The target is a cyanovirin-N domain-containing protein from Aspergillus.

Target sequence: MALHKTCEHLQIIRRIDTTDLVADARNSSGRRIPNKIRLDDHIGAKDGRLVWGGQNFTHSAGQVFLEQTEHGAIMCAEMNKDGGSANRQELNLSDKIVNFDGQLRVV

Starting nanobody (both chains are numbered sequentially): QVQLVESGGGLVQAGGSLRLSCAASGSDFSFGDMGWYRQAPGKQREVVATSTIGKPPKYADSVKGRFTISRDNDKNTVDLQMNNLKPEDTADYYCRAGQGINEYSYNVYWGQGTQVTVSS

Predicted complex (target, then binder):
């Protein structure tokens, strides 16, 4: 089931070194199950770009926010590059995070 | 409006010491989180030390016992005392300040960095 179509209260919780995705994911019986994913366990930064399969992207991030669209839940972040410059990066969380019967999984 | 300015970087021999300082300007000085981060060329930026109001400071394992973070809220500064420096401590060092606005909103500010080079 698609993340952005089957979850309510889909939001980012940012702390100094971590970024978590929280949501109430709908299961097959229609109940809403609370979920939390530590995005830093699955997303990294390489030369100012967000990459799936890395870790600790928050260590290089400025502002981070979520934009919900009909095509996905888009994480937007200001990412630092080597040499000190920053650039905006976007990652569609719906590309890799799936609602599996009320449980969010990174695939 | 908010600016963080780092100072105190430079060239030092292994075993030496440096003190980095970060001055914040242009804001209310009630940042809940302040910290020091570093980035070596081609590597991801990593946490070095963090200070959260009301909590003990936290350190990366690689710097425990050698580095000490301290804050002076009256002067609007956060410092990093770096002792017994090693060549692997060579990096650009960045100050960061953060303030939670509510459960979901968090403001983050970065300094421009100061270079530390530790020669063997």
């Amino acid at each position: 089931m698609a993340l952005h179509k089957t979850c309510e209260h889909l939001q980012i919780i940012r702390r100094i070194d971590t970024t978590d995705l929280v949501a109430d994911a709908r299961n097959s019986s229609g109940r809403r199950i609370p979920n939390k994913i530590r995005l830093d366990d699955h997303i990294g930064a390489k030369d100012g770009r967000l990459v799936w399969g890395g870790q600790n992207f928050t260590h290089s991030a400025g502002q981070v926010f979520l934009e919900q669209t009909e095509h996905g839940a888009i994480m937007c972040a200001e990412m630092n590059k080597d040499g000190g410059s920053a650039n905006r990066q976007e990652l569609n969380l719906s590309d890799k995070i799936v609602n599996f019967d009320g449980q969010l999984r990174v695939v | 409006q908010v600016q963080l300015v780092e100072s105190g970087g430079g060239l030092v021999q292994a075993g030496g010491s440096l003190r980095l300082s970060c001055a914040a300007s242009g804001s209310d000085f009630s940042f809940g989180d302040m910290g020091w981060y570093r980035q070596a060329p081609g590597k991801q930026r990593e946490v070095v030390a963090t200070s959260t109001i009301g909590k003990p400071p936290k350190y990366a394992d690689s710097v425990k016992g050698r580095f000490t973070i301290s804050r002076d809220n009256d002067k609007n500064t956060v410092d990093l005392q770096m002792n017994n420096l090693k060549p692997e401590d060579t990096a650009d060092y960045y100050c960061r300040a953060g303030q939670g606005i509510n459960e979901y909103s968090y403001n983050v500010y970065w300094g421009q960095g100061t270079q530390v080079t530790v020669s063997s």

Every structure and effect reported here comes from computational prediction, not measurement.

Step 1 makes R96→K in the binder's CDR3, where R96 has no assignable contacts because the starting complex cannot be placed reliably. Predicted affinity improves greatly, and the variant becomes the reference. K96 lies against target I16 and hydrogen-bonds to the backbone of target I16 and T58, despite the nearby positive charge of target R14. Its compact amine probably fits among these carbonyls better than arginine's broad guanidinium.

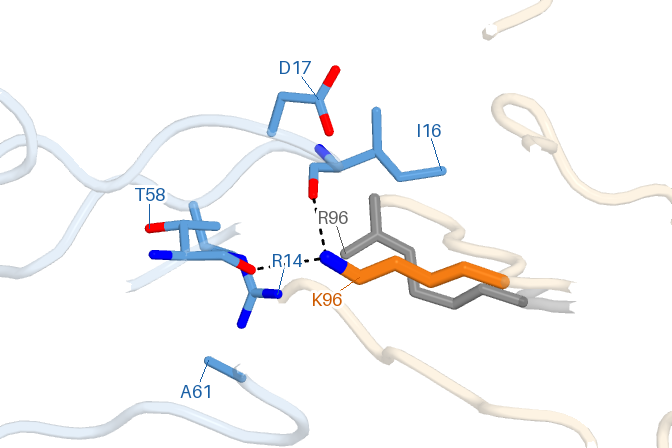
R96→K beside target R14, I16, D17, T58 and A61, with the old side chain gray, the new one orange and target residues blue. These views use one predicted model apiece and draw its polar contacts as dashes; the text goes by what most predictions agree on, which may be fewer bonds.

Step 2 makes M34→N in CDR1, where methionine grazes target I16. Engineered into the reference, the edit preserves predicted binding and is not kept. Asparagine is equally peripheral, and the loss of binder W110's contact with target S60 has little apparent cost.

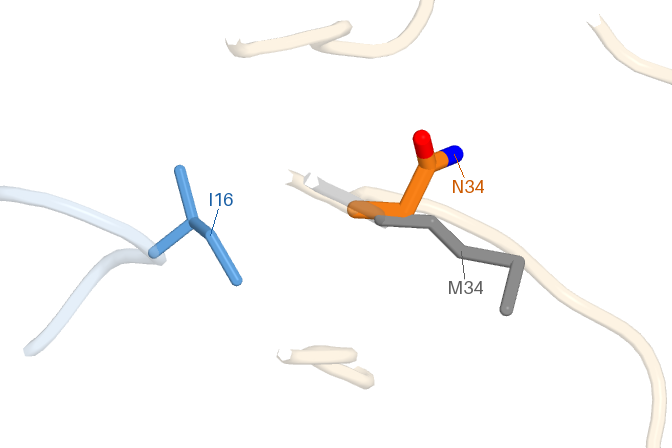
M34→N beside target I16.

Step 3 combines D33→K, Y104→R and Y106→G. D33 rests against target I16, Y104 against target Q11 and I13, and Y106 along target R14 to I16, hydrogen-bonding to the I16 backbone. This binder is predicted to bind far more weakly and is dropped. No reliable docking remains. Removing two aromatic rings while adding positive charge near an arginine-rich strand may be responsible.

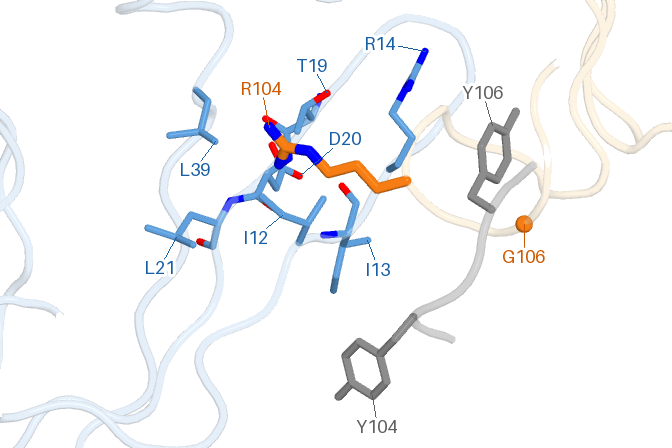
Y106→G and Y104→R superposed on the reference, near target I12, I13, R14 and T19 to L21.

Step 4 makes G100→R in CDR3, where glycine has no lasting contact. The edit strengthens predicted binding and joins the reference. R100 hydrogen-bonds to the backbone of target R14, which may outweigh repulsion from target R15.

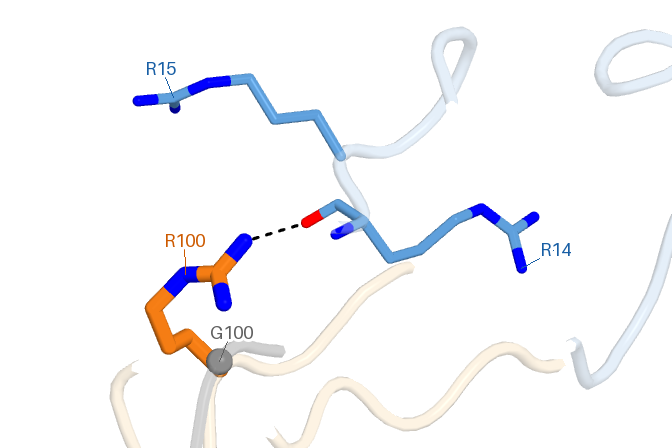
G100→R beside target R14 and R15.

Step 5 combines K96→T, R100→L and Y104→W. K96 and R100 both donate hydrogen bonds to the target backbone, and Y104 covers target Q11 and I13. The predicted verdict is strongly detrimental, so the reference stands. The binder shifts: T96 retains only contact with target I16, L100 touches nothing consistently, and W104 moves to target V22. Loss of both long donors is a plausible cause, though no edit is isolated.

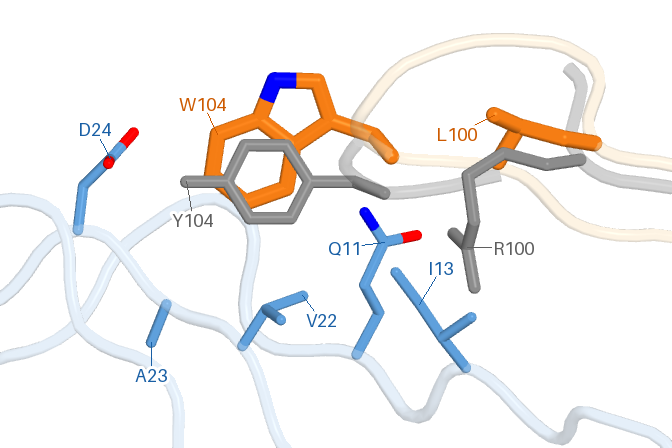
Y104→W and R100→L in superposed binders, near target Q11, I13 and V22 to D24.

Step 6 makes Q99→L at a CDR3 position that does not engage the target. The edit is predicted to make the nanobody bind no differently and is set aside. Leucine also finds no partner, which likely explains the tolerance.

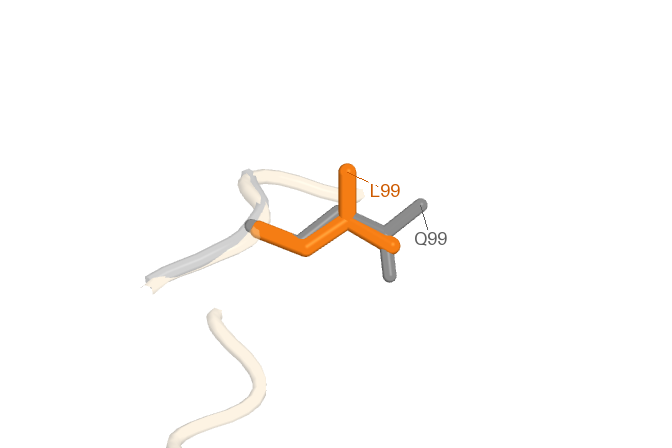
Q99→L, with no target residue close enough to draw.

Step 7 combines D33→A, Y106→D and N107→Y. D33 touches target I16, Y106 lines target R14 to I16, and N107 skims target Q63. Predicted affinity worsens, and the edits are discarded. A33 still meets target I16, and Y107 leans on target Q63. D106 touches target R15 and pairs backbones with target R14 but loses I16, while R100 loses its hydrogen bond. Complementary charge seems a poor substitute for the ring, although the other edits may contribute.

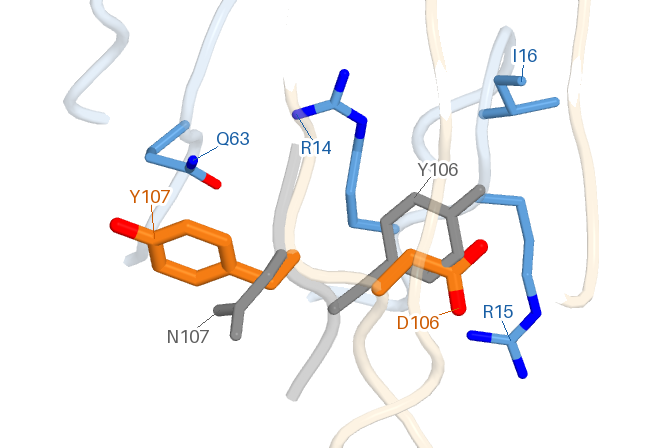
Y106→D and N107→Y beside target R14, R15, I16 and Q63.

Step 8 makes A97→E in CDR3, where alanine just reaches target I16. Built into the reference, the edit leaves predicted binding about the same and is not retained. Glutamate stays marginal and forms no salt bridge with the target's arginines.

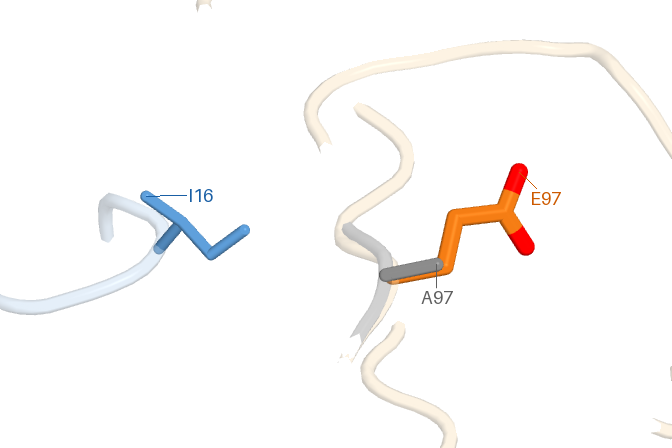
A97→E beside target I16.

Step 9 combines D33→I, T50→G and Y104→V. D33 touches target I16, T50 in CDR2 brushes target D17, and Y104 covers target Q11 and I13. This binder is expected to bind much more weakly and is dropped. Its pose shifts, leaving I33 and G50 unengaged and V104 against target F65 and L66, while framework Y37 leaves target H59. Valine may be too small to hold the tyrosine's site, but the cause is not isolated.

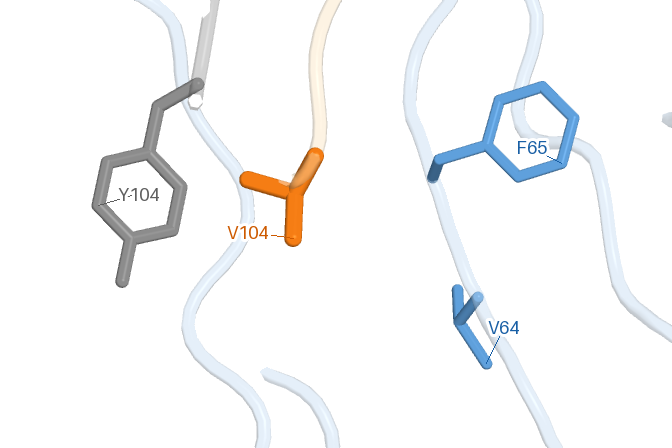
Y104→V in superposed binders, near target V64 and F65.

Step 10 combines G32→I, K96→R and R100→P. G32 in CDR1 is unengaged, whereas K96 bonds to the backbone of target I16 and T58, and R100 to that of target R14. The edits weaken predicted binding sharply, and none is kept. The complex is no longer placed reliably. Given step 1, restoring R96 could suffice, and proline also removes a donor and constrains the loop.

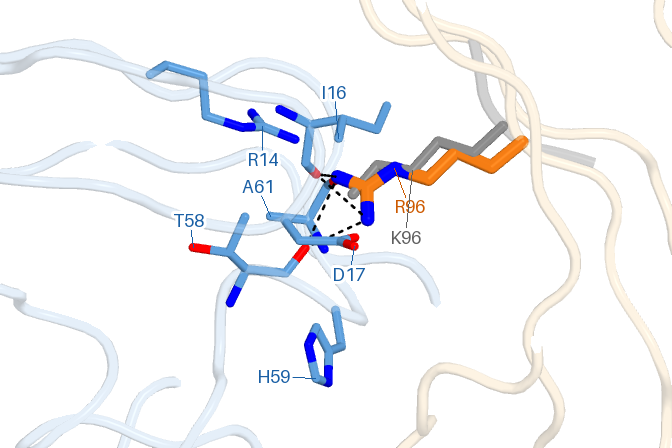
K96→R beside target R14, I16, D17, T58, H59 and A61.

Step 11 combines Y106→E, N107→M and V108→Q. Y106 lines target R14 to I16, N107 skims target Q63, and V108 sits against target G62 with a backbone hydrogen bond to Q63. The computed verdict is strongly detrimental, and the reference stands. E106 keeps target R15 and the bond to I16, M107 remains peripheral, and Q108 adds hydrogen bonds to target R14 and R15. Binder K58 gains a salt bridge with target D17, but R100 loses its hydrogen bond. The new polar contacts apparently fail to repay the lost packing of tyrosine and valine.

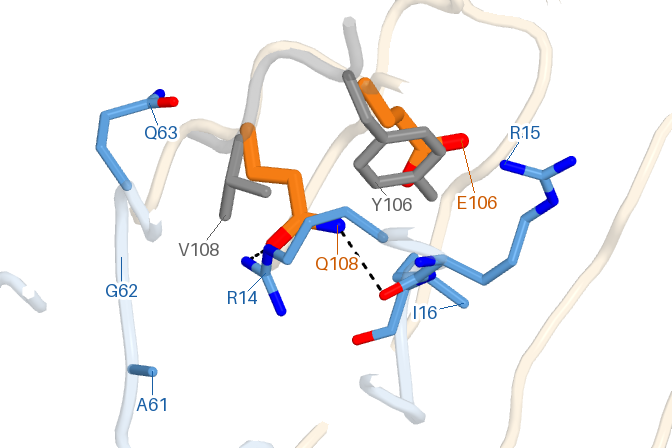
V108→Q and Y106→E beside target R14 to I16 and A61 to Q63.

Step 12 combines G32→D, G98→L and Q99→L. Only G98, in CDR3, reaches the target, grazing I16. The edits are predicted to make the nanobody bind better, and all three enter the reference. L98 nestles against target R15 and I16, while D32 and L99 remain unengaged. T50 now meets target I16, and K96 adds a bond to the backbone of target A61. Y106 leaves target R15 and I16 and hydrogen-bonds to R14. Nonpolar burial by L98 is the likeliest explanation, since Q99→L alone was neutral, but it is not tested separately.

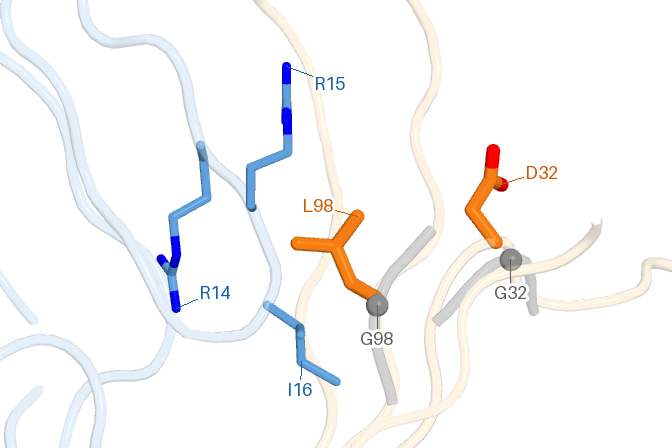
G98→L and G32→D, with target R14, R15 and I16.

Step 13 combines S30→V, K96→R and Y106→G. S30 in CDR1 is unengaged, K96 bonds to the backbone of target I16, T58 and A61, and Y106 spans target R14, Q63 and V64. Predicted affinity worsens greatly, and the edits are discarded. The binder docks differently, with V30 and R96 unengaged and G106 pairing backbones with target L66. Two likely anchors have been removed together.

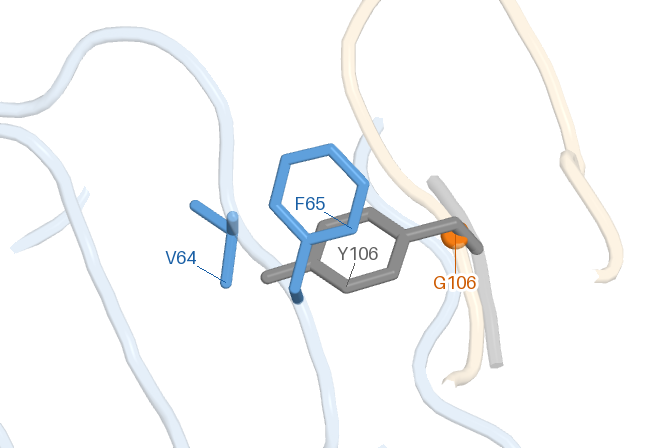
Y106→G in superposed binders, near target V64 and F65.

Step 14 combines K96→R, L98→G and R100→P. K96 holds its backbone bonds, L98 covers target R15 and I16, and R100 now merely lies near target R15. Introduced into the reference, the edits greatly loosen predicted binding and are dropped. No dependable pose emerges, as might be expected when all three positions changed in the earlier gains are disturbed.

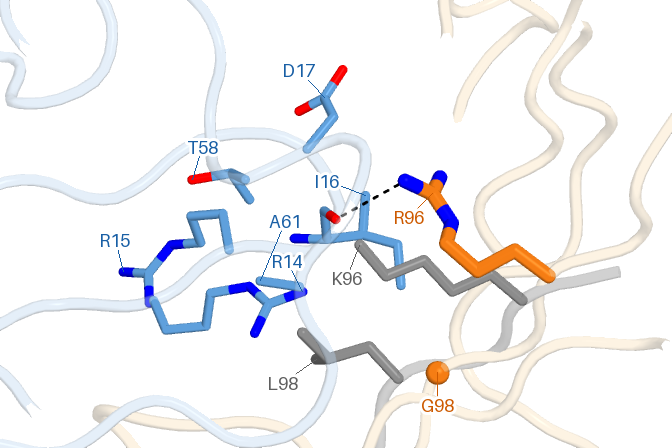
K96→R and L98→G beside target R14 to D17, T58 and A61.

Step 15 makes T50→V, where threonine rests against target I16. This binder is predicted to bind about as strongly as the reference, which stays. The similarly shaped valine keeps the contact, suggesting that the hydroxyl is dispensable. A salt bridge between binder K58 and target D17 appears without evident benefit.

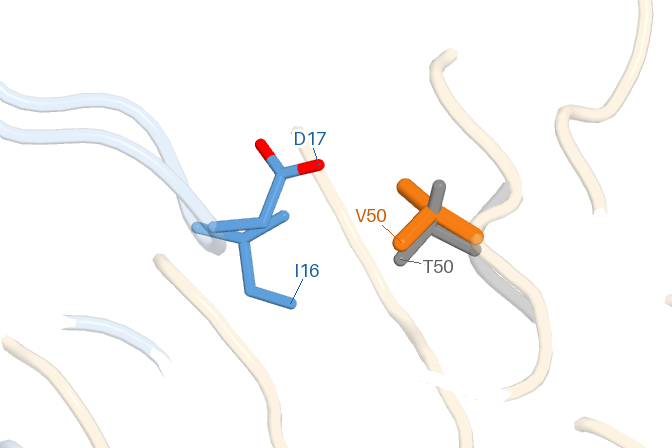
T50→V beside target I16 and D17.

Step 16 makes N107→Q, where asparagine skims target Q63. The edit leaves predicted binding essentially as is and is not adopted. The longer amide remains peripheral, and binder W110's added contact with target N80 seems to matter little.

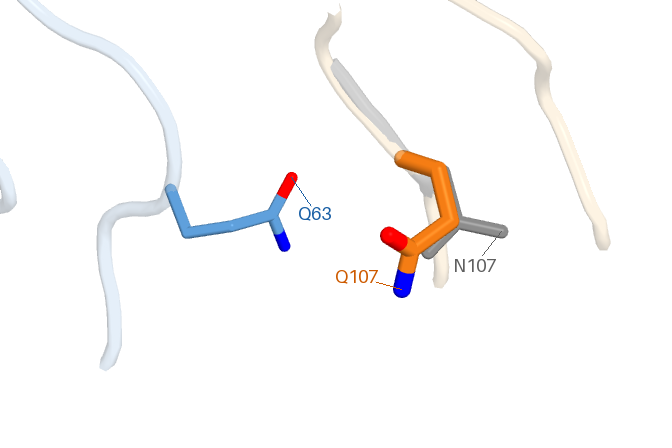
N107→Q beside target Q63.

Step 17 makes K96→L, where lysine lies against target I16 and bonds to the backbone of target I16, T58 and A61. The predicted verdict is strongly detrimental, and lysine is retained. The binder adopts another pose, with L96 only brushing target I13. This single edit suggests that nonpolar contact cannot replace the amine's hydrogen bonds, even though it removes a positive charge near target R14.

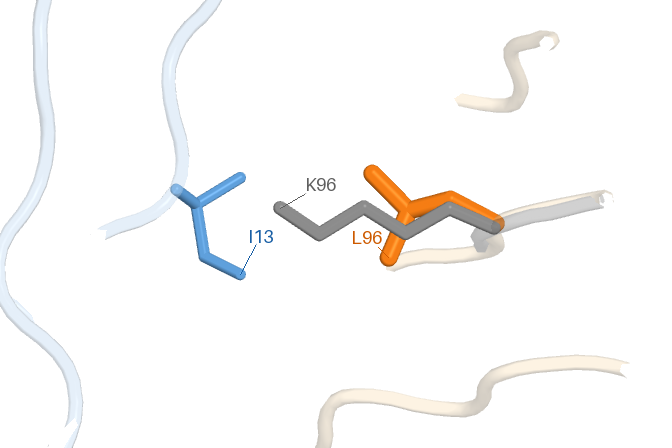
K96→L in superposed binders, near target I13.

Step 18 combines D33→G, K96→R and Y106→R. D33 touches target I16, K96 holds its backbone bonds, and Y106 spans target R14, Q63 and V64. The edits are predicted to make the nanobody bind far worse and are dropped. Docking becomes unreliable. R96 may again be enough, and R106 would bring positive charge toward target R14.

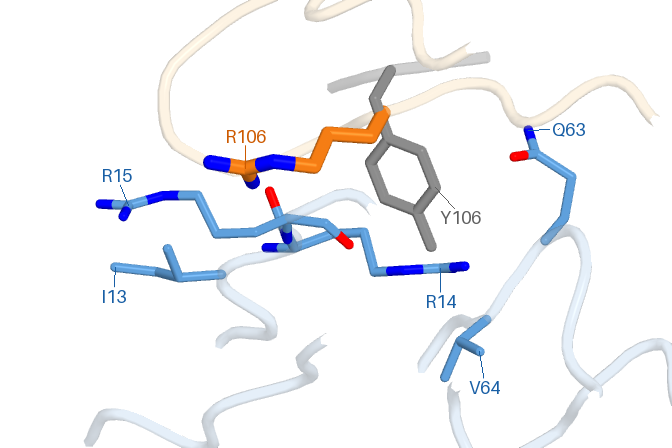
Y106→R superposed on the reference, near target I13 to R15, Q63 and V64.

The best design is the step 12 reference, carrying G32→D, R96→K, G98→L, Q99→L and G100→R. It has a confidently modelled interface and far better predicted binding than the start.

Final sequence: QVQLVESGGGLVQAGGSLRLSCAASGSDFSFDDMGWYRQAPGKQREVVATSTIGKPPKYADSVKGRFTISRDNDKNTVDLQMNNLKPEDTADYYCKALLRINEYSYNVYWGQGTQVTVSS

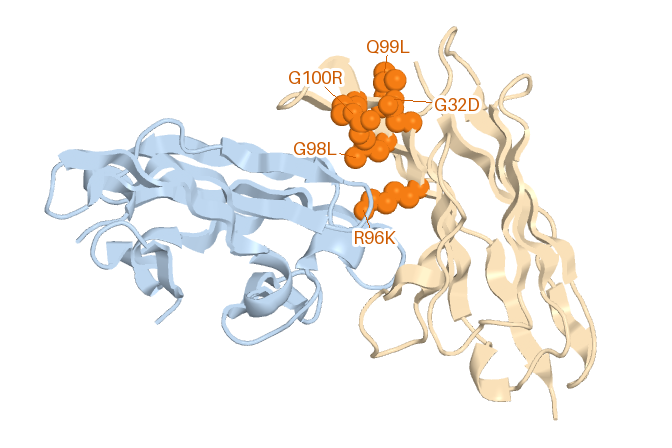
The final complex, with the target pale blue, the binder pale orange and side chains that differ from the start as orange spheres.

Against this target, the predictions most clearly favor lysine at binder position 96, donating hydrogen bonds to the backbone of target I16, T58 and A61. Arginine and leucine fare far worse there, as does the variant carrying threonine. Leucine at 98 appears to suit target R15 and I16, with binder D33 and T50 also surrounding I16. Arginine is favored over glycine at 100, although its initial hydrogen bond does not persist in the final model.

The predictions also favor keeping binder Y104 against target Q11 and I13, Y106 between target R14 and Q63, and V108 against target G62, though these are changed only in combinations. Binder framework residues Y37, V47 and W110 gather around target H59, while Q39, Q44 and R45 meet target D82, A45 and N80, respectively; none is tested by an edit. Binder positions 34, 50, 97, 99 and 107 tolerate the single edits tried. The changes to avoid are replacing K96, stripping the CDR3 tyrosines, and trading their packing for acidic side chains merely because the target surface is rich in arginine.